Engineer: The target is a bacterial thioesterase, with this sequence: MFNSKVTIKSLNKLRNNMVGHVGIEFLEVSEGFIKASMPVDERTTQPFGLLHGGASVVLAETLCSVGALLHIDQEDQVAVGQEINANHIKSVKNGLVYGEAKAIHMGKKTHVWETRIVDEENQLICISRMTVAIITKKK

The starting minibinder is: SSPQDEQVIDVLALGYGGDKKKARKLLERLADAEKKDEAKFKALSAAFARRAAKRLGLSKAEEEKVREDVMDMIIVLNLYRNQ

This is the structural model for those sequences.
Amino acid sequence: MFNSKVTIKSLNKLRNNMVGHVGIEFLEVSEGFIKASMPVDERTTQPFGLLHGGASVVLAETLCSVGALLHIDQEDQVAVGQEINANHIKSVKNGLVYGEAKAIHMGKKTHVWETRIVDEENQLICISRMTVAIITKKK
Amino acid sequence: SSPQDEQVIDVLALGYGGDKKKARKLLERLADAEKKDEAKFKALSAAFARRAAKRLGLSKAEEEKVREDVMDMIIVLNLYRNQ
């Protein structure tokens, strides 16, 4: 059920609103997997210049939401974020971070996706899990 | 219409001298064809790229890039529209 017509070229064409504002760039997409980068700069840092934990959550939310959307029947279903949690492991002050989201469970009514966010030296900075509700459209 | 729709309309309008009514009409044809008829989707995208290239004096390489970019934009637009 993976929508293989969608590529990173496609995903990066329409990055309006939050995704575009924080500088998220999609890097890879495949069945059960999606990866993107996000800069650590004035768009994404907290007042002392470290990557804002909330910015990491924006990256995770984005990856899991798009990932779920690529694996549902978009004619008959919608994907809605239900819950996200995150543990912030290591601070980052510049450069890029990379998020990789993997589907842990893709059920009829829910998806569970896990995102690992790492720095440029591949050190873990955040681990996140998101539940996506899959809702059948009426009609 | 959505902000994503308007972004695509702005790009398509460049091939029509800024005429957003014609661009919006083409958007709906492209979006429908992408879902239903791959050959038509490719043909409409190619026809638009030729129109834009003639109007804007684009090279053949630039025309091909326009064709690819339009197709990519419509594919992701349809991904988001169904929500």

Analyst: All the structures and binding effects we discuss are computed predictions, not measurements.

Engineer: Where does Q83->E land relative to the starting design?

Analyst: Below it, as predicted. The binder's terminal Q83 rests against target L69 and V78 and hydrogen-bonds to the backbone of target A79. Glutamate gives this up and only grazes target K137, perhaps because a charge suits that partly nonpolar spot poorly. The starting sequence remains the working design.

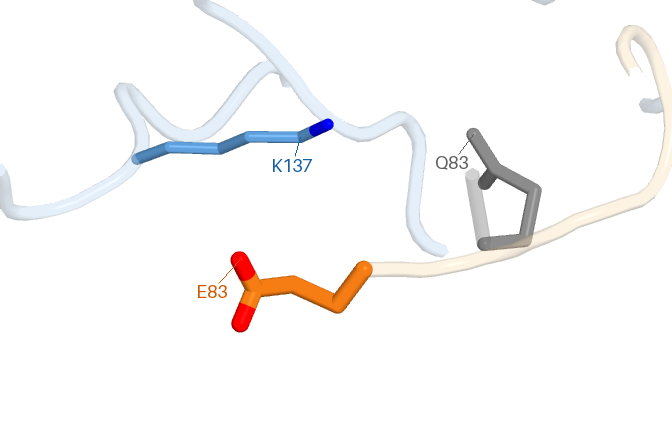
Q83->E near target K137, with the old binder laid onto the new pose, the old side chain gray, the new one orange and target residues blue. In every panel, a dashed line is a polar contact in that particular model; some don't hold up in repeat predictions, and the text doesn't count them.

Engineer: Do Q4->N, D69->E and Q83->V together leave binding intact?

Analyst: No, they impair predicted binding. In binder helix 1, N4 gains a hydrogen bond to target N16, and in helix 4, E69 keeps the salt bridge to target K13. But valine at 83 loses the bond to target A79 and only brushes V78. That loss echoes the previous mutant, though no edit is isolated here.

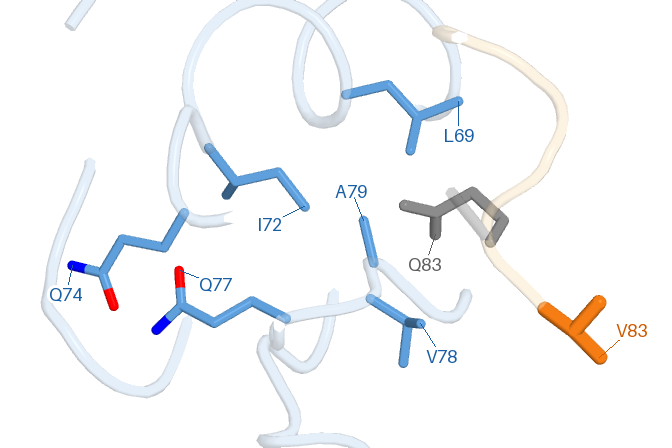
Q83->V with target L69, V78 and A79.

Engineer: Could V76->S with L77->Y give the binder a tighter hold?

Analyst: No, the modelled hold is looser. Both residues sit in helix 4 and touch target L14. Serine hydrogen-bonds to the backbone of target S10 but loses valine's contact with L11, while tyrosine hardly reaches L14. The new bond may not repay the lost nonpolar contact.

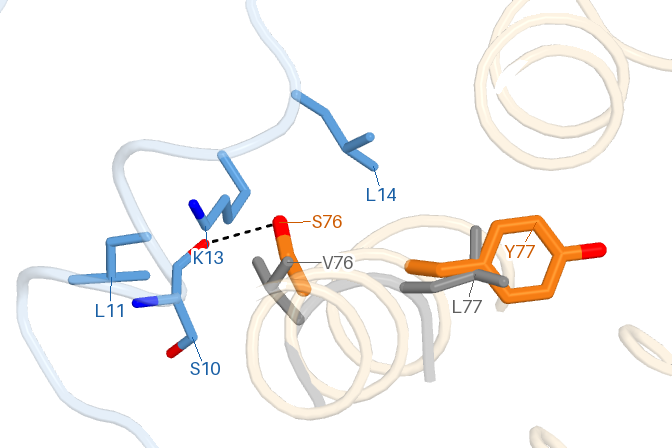
V76->S and L77->Y with target S10, L11 and L14.

Engineer: Where does the mutant with L79->M and Y80->F land?

Analyst: Below the working design in the predictions. Binder L79, late in helix 4, lies against target V6, L69 and L70, and methionine trades L69 for Q74. Phenylalanine at 80 keeps tyrosine's contact with target L69 but lacks the hydroxyl. Either edit could be responsible.

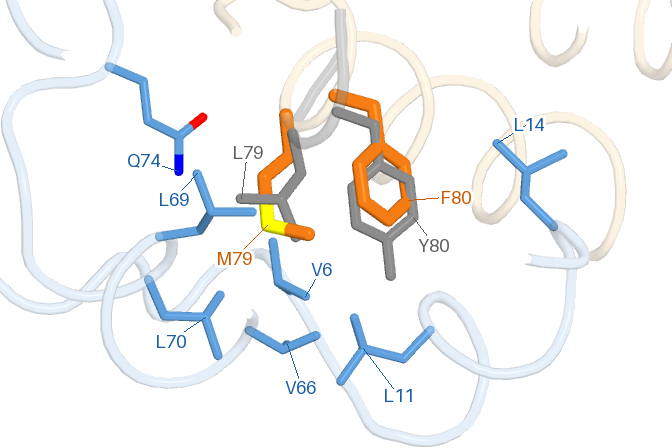
L79->M and Y80->F with target V6, L69, L70 and Q74.

Engineer: Does L79->F leave binding intact?

Analyst: Yes, predicted binding is essentially untouched. The ring keeps leucine's partners and adds target L11, V66 and Q74, with a backbone hydrogen bond to Q74. However, binder K35 loses its salt bridge to target E75, and binder Y80 and Q83 each give up nonpolar contact. Gains and losses may cancel, and the working design keeps leucine.

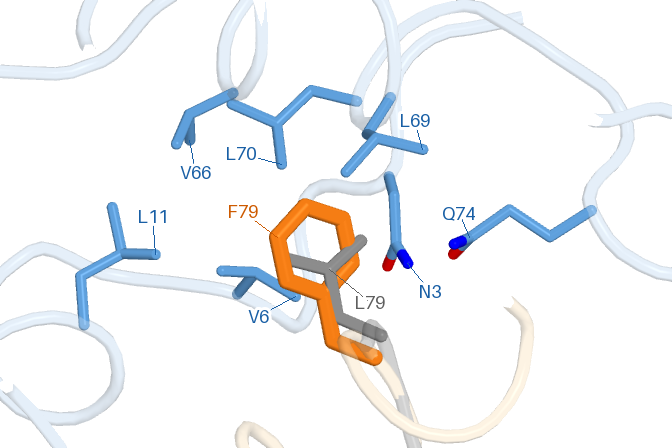
L79->F with target V6, L11, V66, L69, L70 and Q74.

Engineer: Could Q7->D with L79->I tighten the hold?

Analyst: No, the predicted hold is far looser, and the binder cannot be placed reliably. In the working design, Q7 of helix 1 hydrogen-bonds to target N16 and the K13 backbone. Aspartate is shorter, and isoleucine branches close to the backbone, so either might fit badly, but there are no dependable new contacts to check.

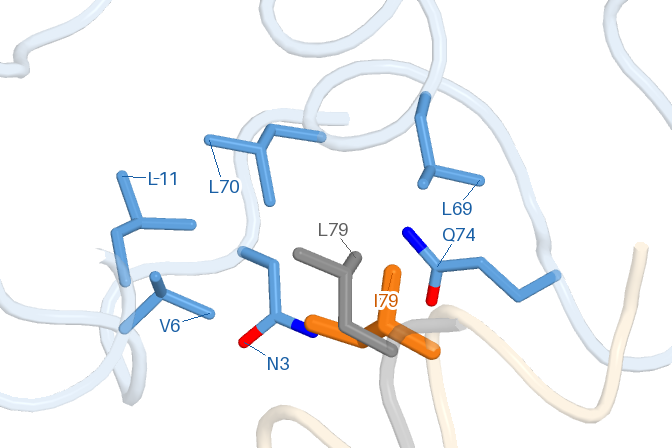
L79->I with target V6, L69 and L70.

Engineer: Where does V76->T land?

Analyst: Below the working design, by prediction. Threonine keeps valine's contacts with target S10, L11 and L14 and adds a hydrogen bond to S10. Meanwhile, binder D72 loses its own bond to S10, binder Q7 its bond to target N16, and binder L77 its contact with L14. A hydroxyl here may unsettle more than it contributes.

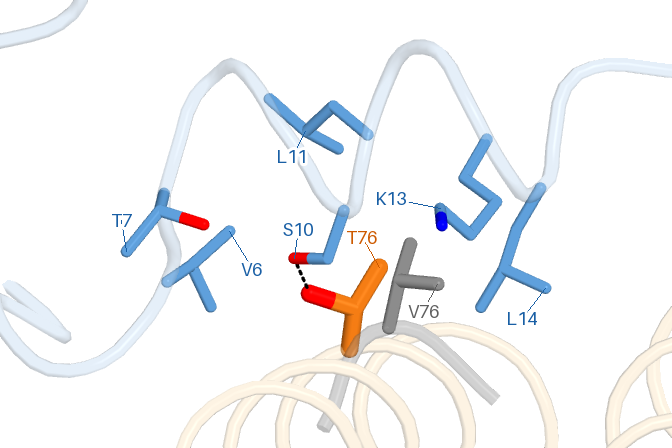
V76->T with target S10, L11 and L14.

Engineer: Do D72->S and V76->I leave binding intact?

Analyst: No, computed binding suffers. Binder D72, in helix 4, lies against target K9, S10 and K13. Serine loses K9, though its backbone bonds to S10. Isoleucine reaches the same residues as valine with more bulk. The cost could come from removing an acid between lysines, from crowding at 76, or both.

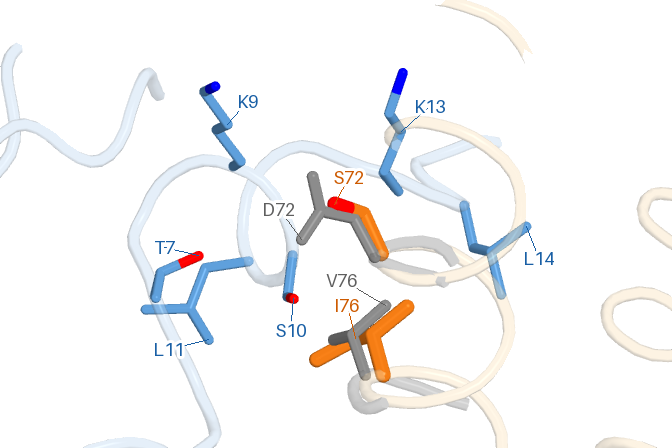
D72->S and V76->I with target K9, S10, L11, K13 and L14.

Engineer: Could V76->A give a tighter hold?

Analyst: Yes, the predicted hold is tighter, and this becomes the working design. Alanine keeps only target L14 of valine's partners. Binder I75 gains contact with target S10, but binder Q7 loses its earlier hydrogen bonds and binder V8 leaves L14. The contacts alone don't explain the gain. Possibly a small, helix-favoring residue lets helix 4 seat more comfortably.

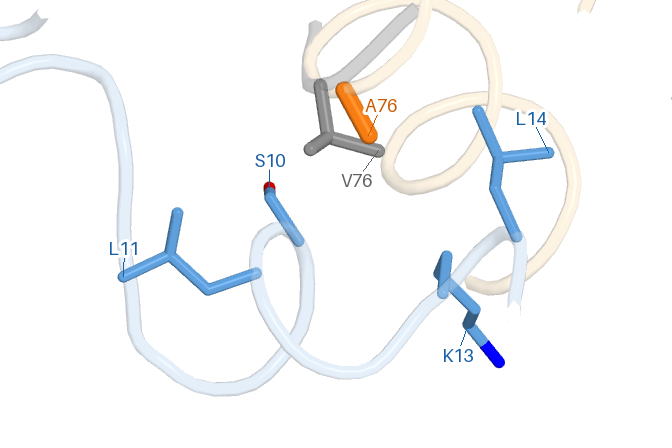
V76->A with target S10, L11, K13 and L14.

Engineer: Where does the mutant with Q7->E and M73->Y land?

Analyst: Above the working design in the predictions, so both edits carry forward. Binder Q7 was by now bonding to the backbone of target N16, and glutamate bonds to the backbones of both R15 and N16. In helix 4, tyrosine extends methionine's contact with target K13 to L14, which binder Y80 also reaches. Better anchoring along this target loop is plausible, but the credit can't be divided.

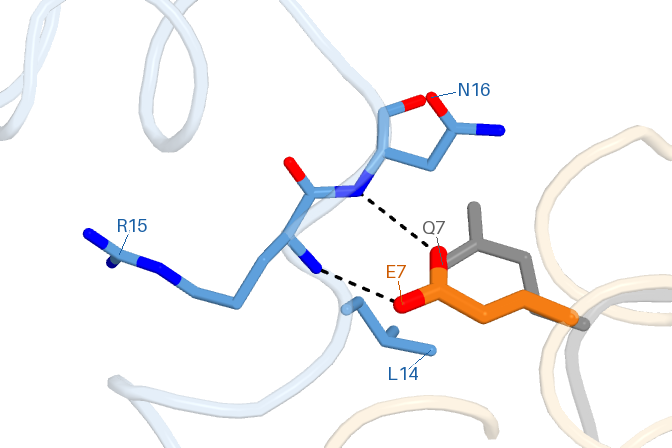
Q7->E with target L14, R15 and N16.

Engineer: Do Q4->E, K35->S and Y73->F leave binding intact?

Analyst: No, they weaken modelled binding. Binder position 4 still touches target L14, and phenylalanine at 73 still covers target K13 and L14. In helix 2, serine gives up only a faint contact with target E75. Such small changes leave the decline unexplained.

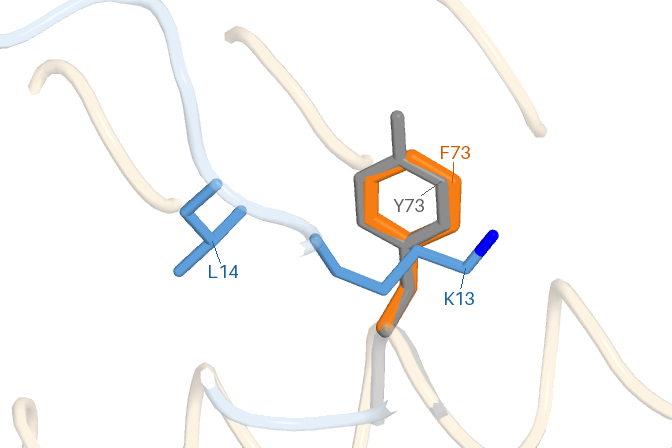
Y73->F with target K13 and L14.

Engineer: Could E7->Y, E68->H and L79->I tighten the hold?

Analyst: No, the predicted hold is much looser, with no trustworthy binding arrangement. Tyrosine removes the acid that bonded to the target's R15 and N16 backbone, while binder E68, in helix 4, only skimmed target K9. Both mutants carrying isoleucine at 79 have now fared this way, which casts suspicion on it, although both also change position 7.

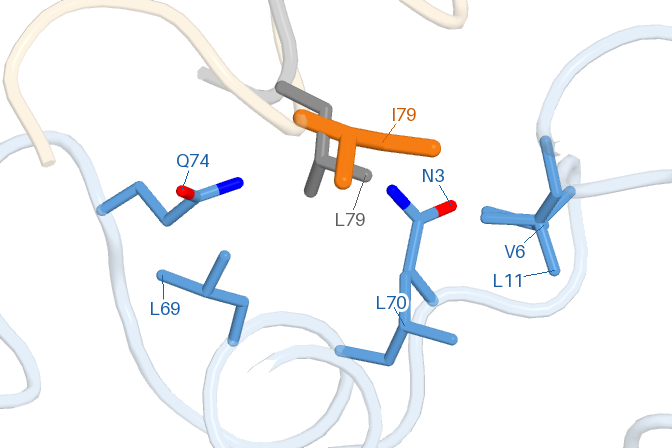
L79->I with target V6, L69 and L70.

Engineer: Where does the mutant with A76->V and L79->K land?

Analyst: Far below the working design, as predicted, and its placement is again uncertain. Valine reverses the helpful edit beside target L14, and lysine puts a charge where leucine met target L69 and L70. The starting design tolerated valine, so I suspect the lysine more.

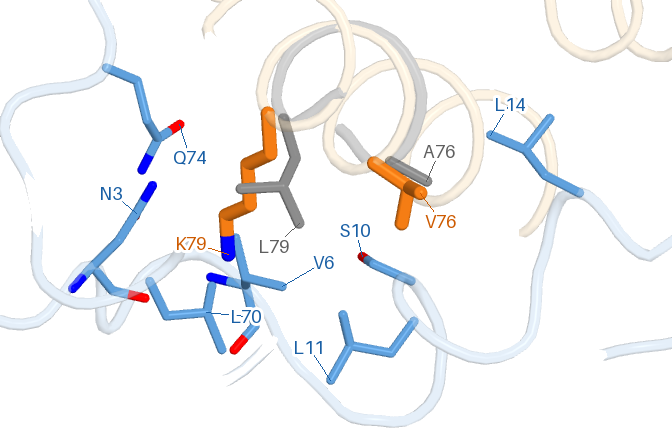
L79->K and A76->V laid onto the earlier design's pose, with target V6, L14 and L70.

Engineer: Do L56->P and A76->G leave binding intact?

Analyst: No, predicted binding is greatly impaired. Binder position 56, in helix 3, makes no lasting target contact before or after. Glycine at 76 replaces alanine's contact with target L14 by a mere brush against S10 and L14. Proline and glycine both tend to destabilize helices, so the damage may lie partly in the binder's fold.

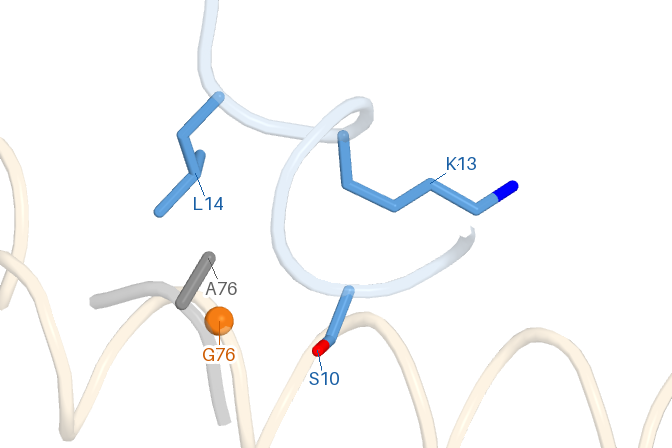
A76->G with target S10, K13 and L14.

Engineer: Could K35->E with D72->E give a tighter hold?

Analyst: No, the computed hold stays similar, and neither edit is kept. Binder position 35 loses its marginal contact with target E75. Glutamate at 72 still lies against target K9 and K13 and hydrogen-bonds to S10, so either acid seems able to serve there.

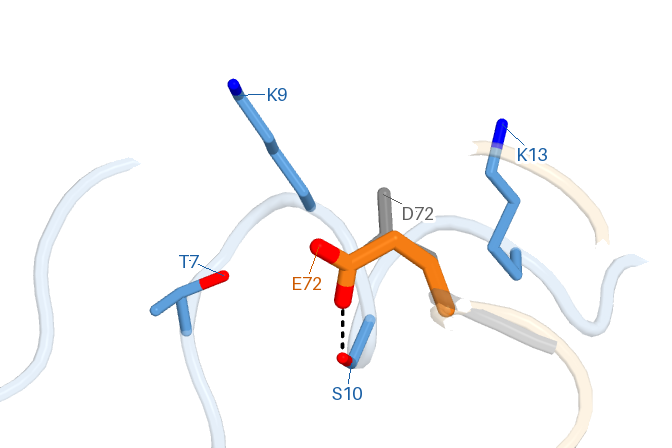
D72->E with target K9, S10 and K13.

Engineer: Where does the mutant with I75->T, A76->G and N82->D land?

Analyst: Below the working design, by prediction. All are in helix 4. Threonine keeps isoleucine's contacts with target V6 and S10 but is more polar, and glycine again hardly meets target L14. Aspartate at 82 keeps the backbone bond to target K137 but loses contact with Q74. Thinner nonpolar contact is a plausible cause.

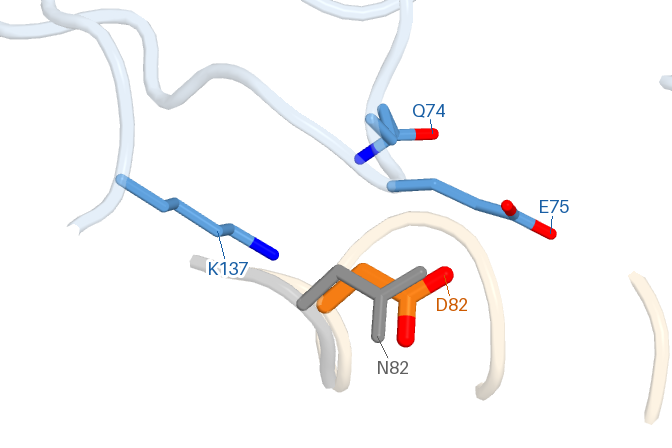
N82->D with target Q74, E75 and K137.

Engineer: Do Y73->Q, A76->M and Q83->M leave binding intact?

Analyst: No, modelled binding is much weaker. Glutamine at 73 still touches target K13 and L14, and methionine at 76 adds target S10 and L11. Methionine at 83 meets target S65 and L69 but loses V78 and the bond to A79. Binder N82 swaps its bond to target K137 for backbone bonds to target Q74, Q77 and A79. Bulk at 76 may be displacing the helix, though the other edits could contribute.

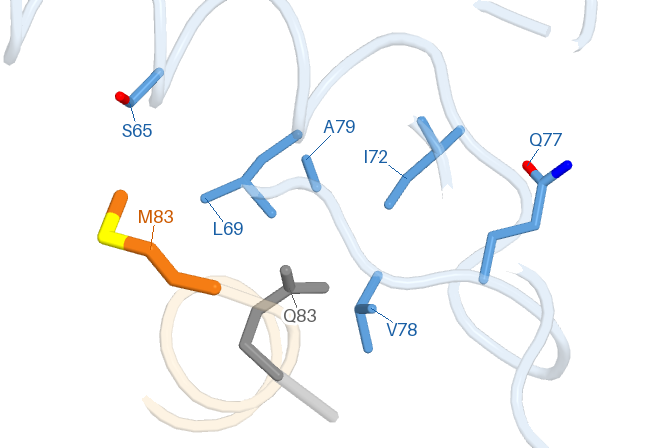
Q83->M with target S65, L69, V78 and A79.

Engineer: Could Q4->D, L79->F and N82->A tighten the hold?

Analyst: Yes, the predicted hold is tighter, and all three are kept. Leucine at 79 was touching just target L69 and L70, and phenylalanine adds V6, L11, V66 and Q74, with a backbone bond to Q74. Aspartate at 4 stays against target L14, and alanine at 82 retains target Q74 and the backbone bond to K137. Binder E7 loses its bonds to target R15 and N16. The ring is the most visible gain, but it was neutral alone earlier, so it may need its companions or the edits kept since.

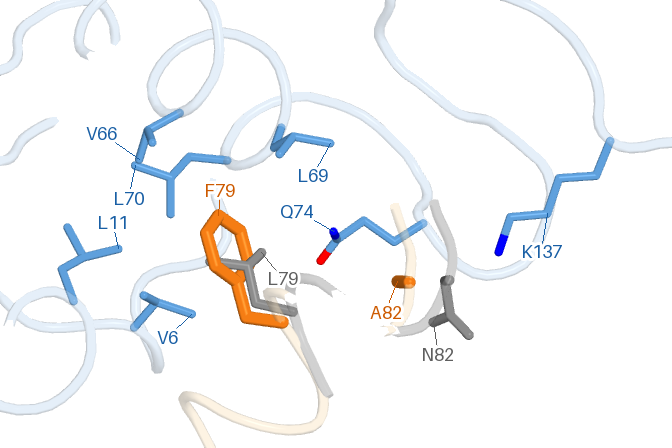
L79->F and N82->A with target V6, L11, V66, L69, L70, Q74 and K137.

Engineer: Which design is best overall?

Analyst: That last mutant, which carries Q4->D, Q7->E, M73->Y, V76->A, L79->F and N82->A. It is predicted to bind far better than the starting design, with a confidently modelled interface. Its sequence is: SSPDDEEVIDVLALGYGGDKKKARKLLERLADAEKKDEAKFKALSAAFARRAAKRLGLSKAEEEKVREDVMDYIIALNFYRAQ

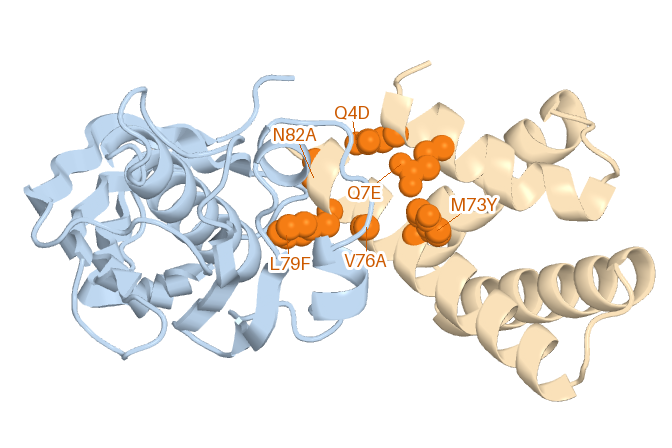
The whole final complex, with the target pale blue, the binder pale orange and side chains that differ from the start as orange spheres.

Engineer: What does this target want from a binder?

Analyst: The predictions favor an interface carried mainly by binder helix 4. Position 79 suits leucine or, in the final setting, phenylalanine, reaching into the nonpolar patch of target V6, L11, V66, L69 and L70. Position 76 favors alanine, the clearest isolated gain. Around it, binder Y73 and L77 cover target L14, helped by D4 and E7 from helix 1, while binder I75 meets target V6 and binder Y80 meets target L11.

Polar contacts border this core. The favored design has acids at binder 34, 69 and 72 facing target K5, K13 and K9, respectively, and glutamine at 83 bonding to the backbone of target A79. Position 82 reaches target K137 through its backbone, so alanine can suffice.

The predictions discourage replacing binder Q83, putting glycine, hydroxyls or bulky side chains at 76, placing isoleucine or lysine at 79, and introducing proline into helix 3. Of those warnings, only Q83->E and V76->T rest on single edits, so the others are less certain.